Researcher: The target is a DUF7684 domain-containing protein from Cytophagales.

Its sequence: MEGIINNRLVKLVEYSTENNWSDQLPNKDWLCILVANDMPRRYIDEVISKIIAKDVGYVCAIGNQAELAHDLVDEEISFRYAEIEKTYLPNHTIVTTWHNDYEDGIWFALLAADSEEFKIKEVVIFAMIDGHETKRVKACLEKKKMKSQI

The starting minibinder: NEKKKELLKLLDEAIERLEEIIEMLENGEKDFEELKRKYLIFSDIQEIIARKHGIAKFSMAQLFMPKFTQEKRLRQFKQMLKQLKKIKERV

In silico complex, binder last:
């Protein structure tokens, strides 16, 4: 699903063990809506590592693992900053939020989130959820498309 | 309703704490530990908002890492304030 909302290109990317989904990610000026339900922590850790490597600038976590995902991003950033052999961190800050509600989180990411260090040009909805929940996310996007055009 | 009033009160408290941090930085505050202490109070309010009302919690722990200048901290806190005000306006 793709479109433009609030001058931001919106894409949906699904987690899969069967393909290289990281090739679908932007490498600058982007925000990730990380949607996580009932995923083993190891898979969330993998995603966090790869989005940081792609210079993500903002992470908005939603789903029933929103708080966990948010905390794991913060922990990974802190860990990478403290390492003597320095692992990769982008030159900009990475802002994180979490939201208990899909509609609130999607609204925030598209319409309220902003950065002083770069212009958010792309928003990737990164789905670590089943297809049923993906339909819920798409329904929230359709509501925002209607409101932003008004 | 009572939930909306409670949320607005908490958001006002969070905004006020963030404005105090911004004022300290604008006034050239050099006591780094006092700035961290004020930030932790702000962070605690955000935690209450998030748990009770399901609304965004910002995390900016990296702002207190040594590579950040006070000017960069000030800009980031001001941007956070703008976003909190947008959240409040939506309520």
């Amino acid at each position: 699903m793709e479109g433009i909302i609030n001058n931001r290109l919106v894409k949906l990317v699904e987690y899969s063990t069967e393909n290289n989904w990281s090739d679908q990610l932007p490498n600058k000026d982007w925000l990730c809506i990380l949607v996580a339900n009932d995923m083993p922590r190891r898979y969330i850790d993998e995603v966090i590592s790869k989005i940081i490597a792609k210079d993500v600038g903002y992470v908005c976590a939603i789903g029933n693992q929103a708080e966990l995902a948010h905390d794991l991003v913060d922990e990974e950033i802190s860990f990478r900053y403290a390492e003597i052999e320095k692992t990769y961190l982008p030159n900009h800050t990475i802002v994180t939020t979490w939201h208990n509600d899909y509609e609130d989180g999607i609204w925030f990411a598209l319409l309220a989130a902003d950065s002083e260090e770069f212009k958010i040009k792309e928003v990737v909805i990164f789905a670590m959820i089943d297809g049923h929940e993906t339909k819920r996310v798409k329904a929230c996007l359709e509501k925002k498309k209607m409101k932003s055009q008004i | 309703n009572e939930k909306k009033k409670e949320l607005l009160k908490l958001l006002d408290e969070a905004i006020e704490r963030l404005e105090e941090i911004i004022e300290m930085l604008e006034n050239g505050e050099k006591d780094f530990e006092e700035l961290k202490r004020k930030y932790l109070i702000f962070s605690d309010i955000q935690e209450i908002i998030a748990r009770k009302h399901g609304i965004a919690k910002f995390s900016m722990a990296q702002l207190f890492m040594p590579k950040f200048t006070q000017e960069k901290r000030l800009r980031q806190f001001k941007q956070m304030l703008k976003q909190l005000k947008k959240i409040k306006e939506r309520v």

Modeller: Every structure and every effect on binding here comes from computation, not from an experiment.

Researcher: Say whether the binder mutations R51K, R75F and R90A together raise binding.

Modeller: They don't; predicted binding falls sharply, so the starting design remains our reference. In it, binder R51 forms a salt bridge with target E67, R75 rests against target E116, and R90 pairs with target D104 while lying on W107. The mutant cannot be placed reliably on the target, so its contacts are unknown, and no single mutation can be blamed.

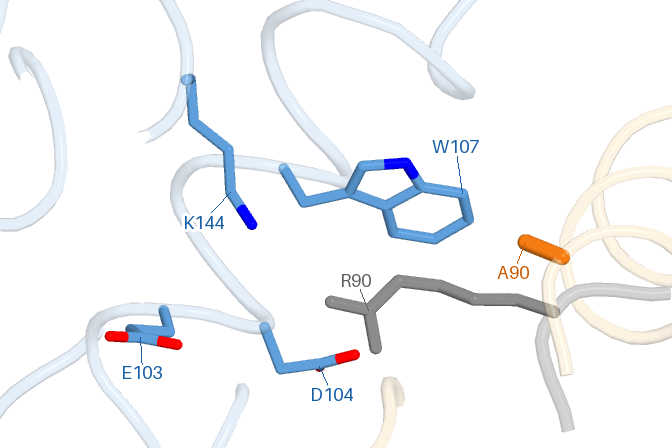
R90A is shown with the old side chain in gray, the new one in orange, and target E103, D104, W107 and K144 in blue. Throughout, dashed lines are the polar contacts of just the one model drawn; the discussion ignores those that don't recur across predictions.

Researcher: Does combining R51Q, F58Y and R75E tend to improve or spoil binding?

Modeller: It tends to spoil it in the prediction. Binder Q51 loses the salt bridge to target E67, and E75 only grazes target E116. The new tyrosine on the binder's strand keeps phenylalanine's contacts with target T97 and F108. Removing positive charge beside acidic residues may be the cost, but the three effects aren't separated.

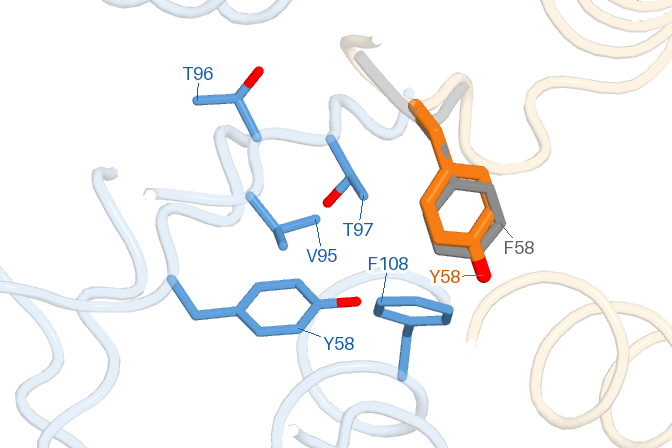
Binder mutation F58Y is shown with target V95, T96, T97 and F108.

Researcher: Is it correct to say that Q83M outperforms the reference?

Modeller: No, it is predicted to underperform. Q83, on binder helix 3, hydrogen bonds to target Y58 and the backbone of D114. Methionine touches target Y58 and A113 but makes neither bond, which suggests that this site needs a polar group as well as bulk.

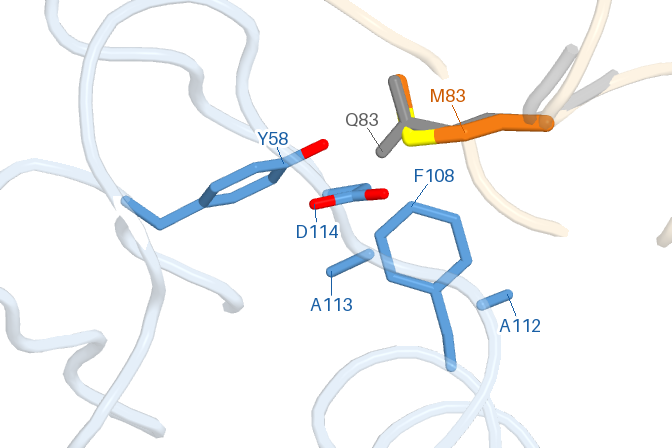
Q83M is shown with target Y58, A113 and D114.

Researcher: Good or bad for binding: R51S, K86W and R90S together?

Modeller: Very bad, by the prediction. Binder W86 reaches target W107, L111 and A112, where lysine meets only A112. Neither serine holds a steady contact, however, so the salt bridges to target E67 and D104 disappear, and binder I87 loses target W107. Whatever the tryptophan adds seems too little to cover those losses.

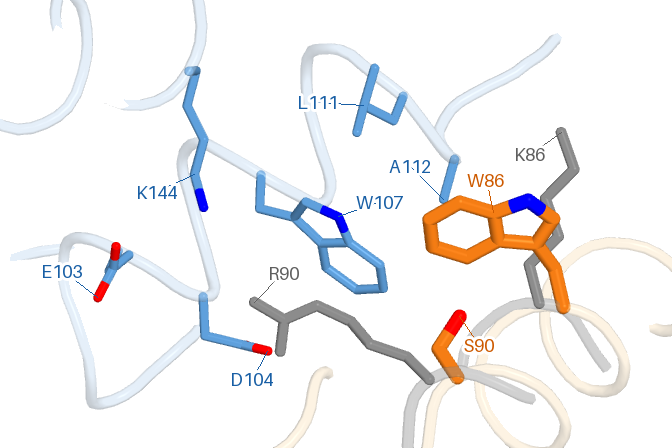
K86W and R90S are shown with target D104, W107, L111 and A112.

Researcher: Say whether M60N raises binding.

Modeller: It does in the prediction, and this mutant becomes the reference. The binder's loop residue trades packing against target V95 for a hydrogen bond to T93. Neighbouring binder A61 gains contact with target I77, while binder K72 loses its salt bridge to target E117. A shorter, polar side chain may let the loop settle more comfortably.

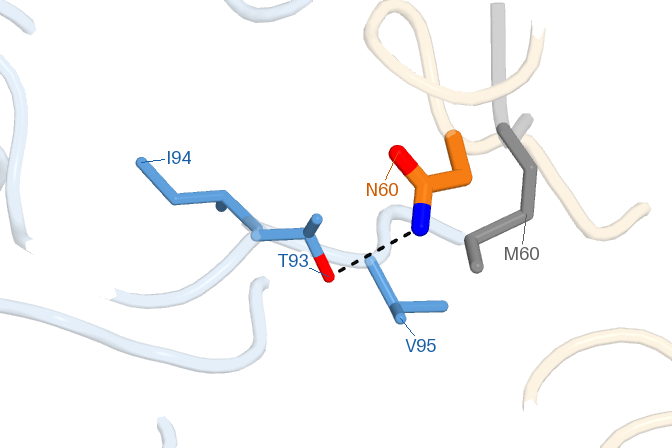
M60N is shown with target T93, I94 and V95.

Researcher: Does A61P tend to improve binding or spoil it?

Modeller: It seems to do neither in the prediction, so alanine stays. Both residues sit against target D74 and I77. The binder's loop apparently accepts proline's rigid ring without profiting from it.

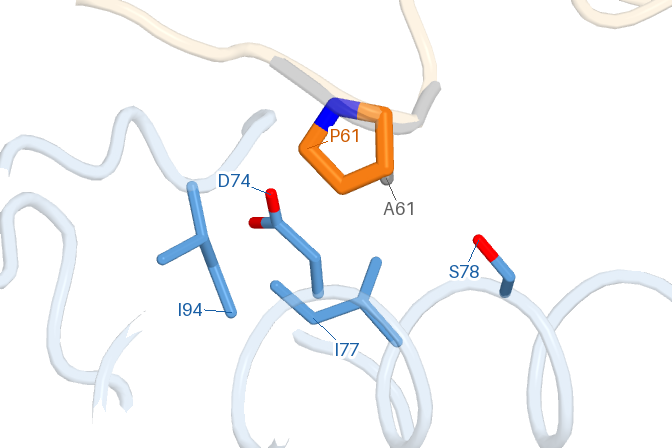
A61P is shown with target D74, I77 and S78.

Researcher: Would you say that R90V outperforms the reference?

Modeller: No, its predicted binding is weaker. In the current reference, binder R90 lies on target W107, near the like-charged K144, without the D104 salt bridge. Valine keeps the W107 contact and removes that repulsion, so the local contacts don't explain the drop. Losses elsewhere may matter: the backbone hydrogen bond from binder G54 to target N100 goes, as does binder Q83's contact with target F108.

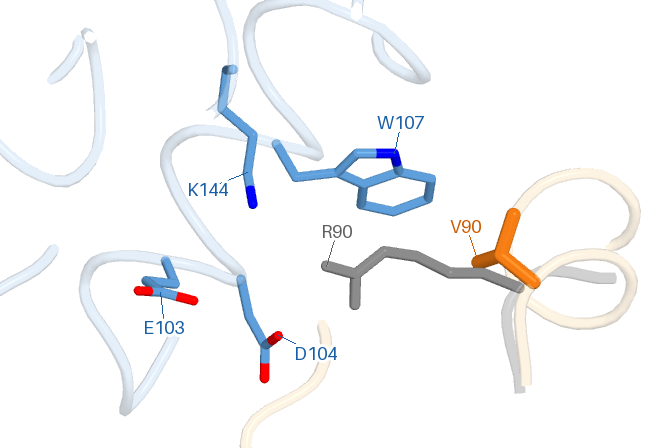
R90V is shown with target D104, W107 and K144.

Researcher: Good or bad for binding: Q76E?

Modeller: Bad, as modelled. Q76, on binder helix 3, hydrogen bonds to target E117. Glutamate has nearly the same shape but cannot donate that bond, and it sets one negative charge beside another, which probably accounts for the loss.

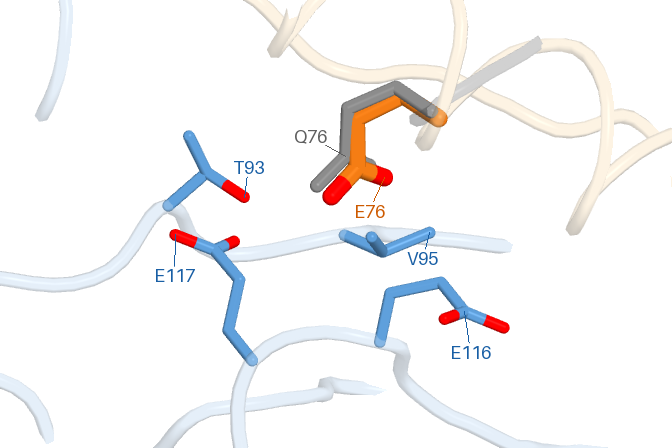
Q76E is shown with target E116 and E117.

Researcher: Tell me whether N60D raises binding.

Modeller: It doesn't; predicted binding is flat, and asparagine stays. Aspartate loses the hydrogen bond to target T93 and sits near the acidic target D74, while binder S59 shifts its contacts from target H70 and D74 toward T96. That shift may compensate, or the benefit over methionine may lie in being small and polar more than in any one bond.

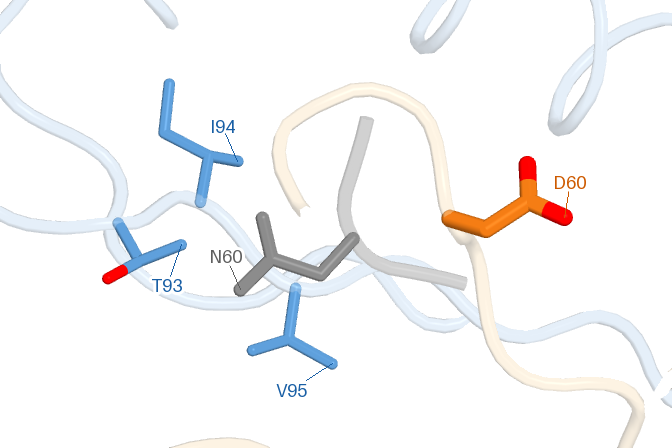
N60D is shown with target T93, I94 and V95.

Researcher: Is A61I likely to improve or spoil binding?

Modeller: It is predicted to do neither. Isoleucine keeps alanine's contacts with target D74 and I77 and adds S78, but binder M65 loses its own contact with S78. The extra bulk seems only to redistribute the packing.

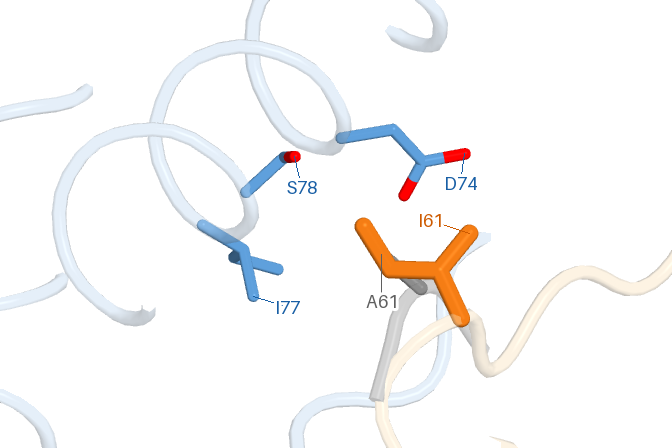
A61I is shown with target D74, I77 and S78.

Researcher: Is it fair to say that the mutant with K57R, Q83H and R90I outperforms the reference?

Modeller: No, it is predicted to fall far short. Binder R57 still touches target W98 but lacks K57's backbone hydrogen bond to it. Binder H83 keeps glutamine's bonds to target Y58 and D114, and I90 stays on target W107. Elsewhere, binder G54 and N60 lose their bonds to target N100 and T93, and binder I87 leaves target F108. Loosened backbone pairing may contribute, though the loss can't be assigned to one mutation.

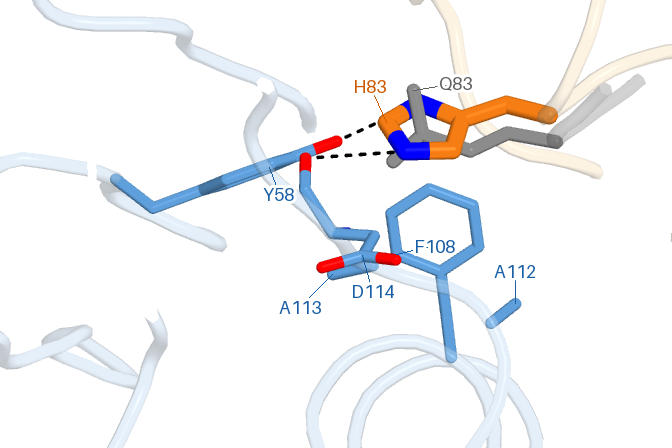
Q83H is shown with target Y58, F108, A113 and D114.

Researcher: Good or bad for binding: Q62Y?

Modeller: Neither, by the prediction. Q62, in the binder's loop, rests against target I77 and T93 and hydrogen bonds to the backbone of I94. Tyrosine touches all three but gives up the bond, possibly an even trade.

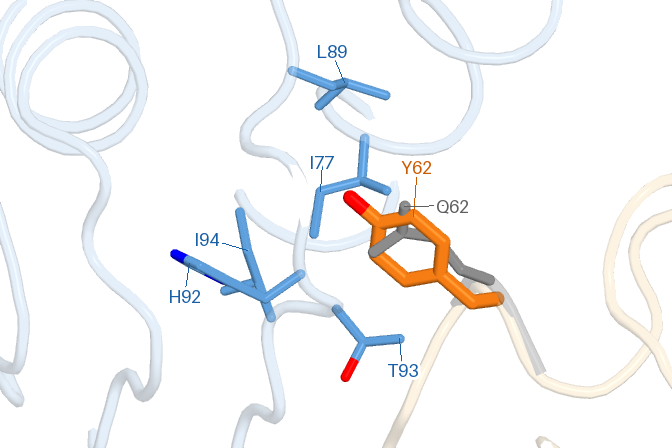
Q62Y is shown with target I77, T93 and I94.

Researcher: Say whether F58I raises binding.

Modeller: It does, as modelled, and it joins M60N in the reference. Isoleucine meets the same target residues as phenylalanine, T97 and F108, while binder S59 now hydrogen bonds to target H70 instead of just touching it. Beta-branched residues favor strand geometry, so isoleucine may suit this backbone better, though the contacts alone don't establish that.

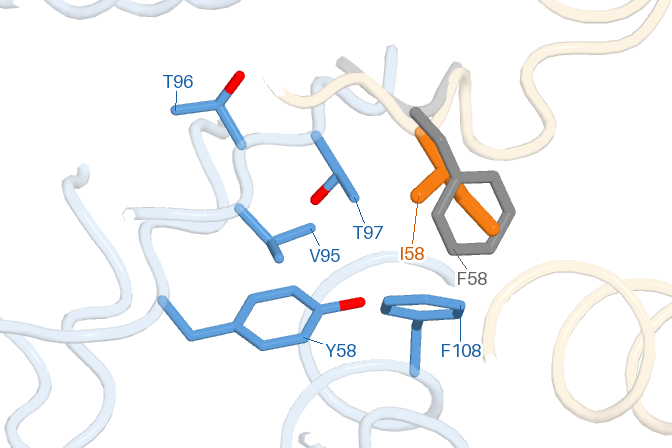
Binder mutation F58I is shown with target V95, T96, T97 and F108.

Researcher: Do I55G, A56V and I87V together tend to improve or spoil binding?

Modeller: They tend to improve it in the prediction, and all three enter the reference. Binder V56 meets target T97, H99 and F108, where alanine meets only F108. Binder V87 keeps isoleucine's contacts with target W107 and F108, and position 55 only brushes the target before and after. New backbone hydrogen bonds link binder R51 to target N100 and binder G54 to target D104. Glycine may free the loop while V56 fills space, but the credit belongs to the set.

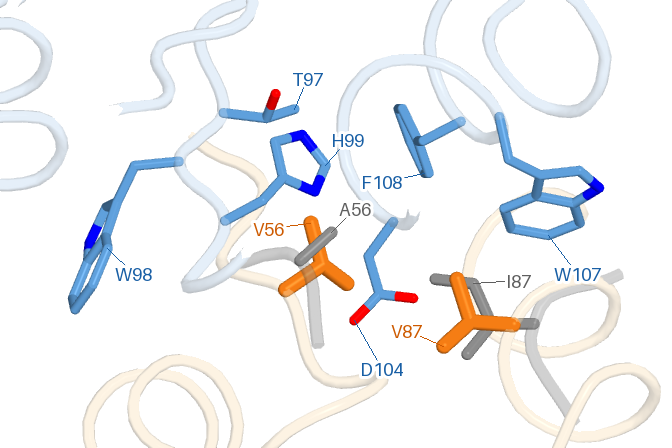
A56V and I87V are shown with target T97, H99, W107 and F108.

Researcher: Is it correct that K3E outperforms the reference?

Modeller: No, predicted binding is on par, so lysine stays. Position 3, on binder helix 1, has no lasting contact with the target in either form, which is probably why reversing its charge matters so little.

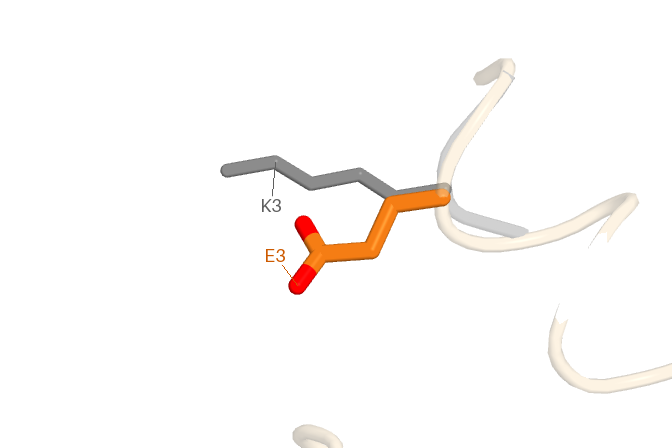
K3E is shown with no target residue close enough to draw.

Researcher: Good or bad for binding: Q62L?

Modeller: Neither good nor bad, as computed, so glutamine stays. Leucine keeps the contacts with target I77 and T93, adds Y81, and loses the hydrogen bond to I94. As with tyrosine, added packing appears able to stand in for that bond.

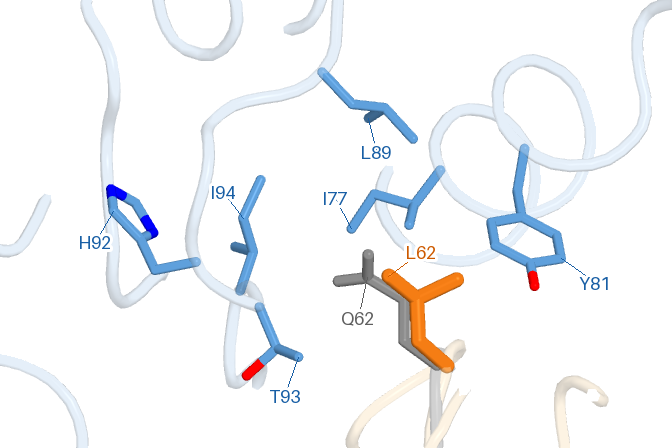
Q62L is shown with target I77, Y81, T93 and I94.

Researcher: Which design comes out best overall?

Modeller: The one carrying I55G, A56V, F58I, M60N and I87V. It is predicted to bind far better than the starting design, and its interface is modelled with confidence.

Its sequence: NEKKKELLKLLDEAIERLEEIIEMLENGEKDFEELKRKYLIFSDIQEIIARKHGGVKISNAQLFMPKFTQEKRLRQFKQMLKQLKKVKERV

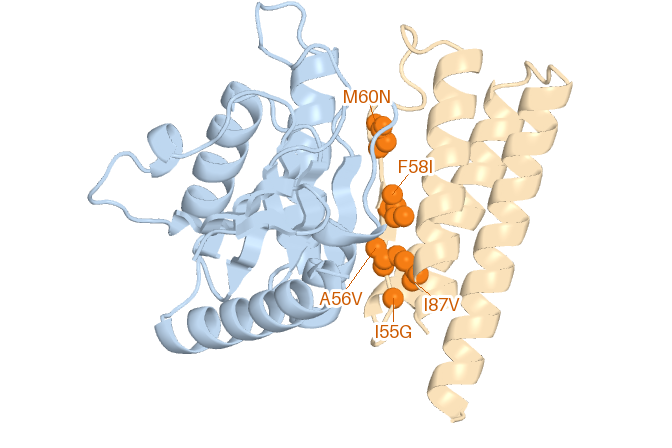
The whole final complex is shown with the target in pale blue, the binder in pale orange, and the side chains that differ from the start as orange spheres.

Researcher: What does this target want from a binder?

Modeller: The predictions favor a short binder strand, with K57 and S59 pairing backbone to backbone with target W98 and T96. Against target T97 and F108, they favor compact, branched hydrophobic side chains: isoleucine at binder 58, and valine at 56 in combination with G55 and V87. In the following loop, they favor a small polar residue at 60. Binder 61 and 62 cover target I77 and tolerate the larger or more hydrophobic residues tried without gain, while binder 65 to 67 lie against target Y81.

On binder helix 3, the predictions favor hydrogen-bonding glutamines at 76, for target E117, and at 83, for target Y58 and D114. Binder V87 covers target W107 and F108, and arginine fares better than valine at 90, beside target D104 and W107. Binder R51, which pairs with target E67, also looks worth keeping, although it is only ever changed alongside other residues. The predictions argue against an acid facing target E117, a nonpolar side chain at binder 83, and combinations that strip away the interface arginines or loosen the backbone pairing.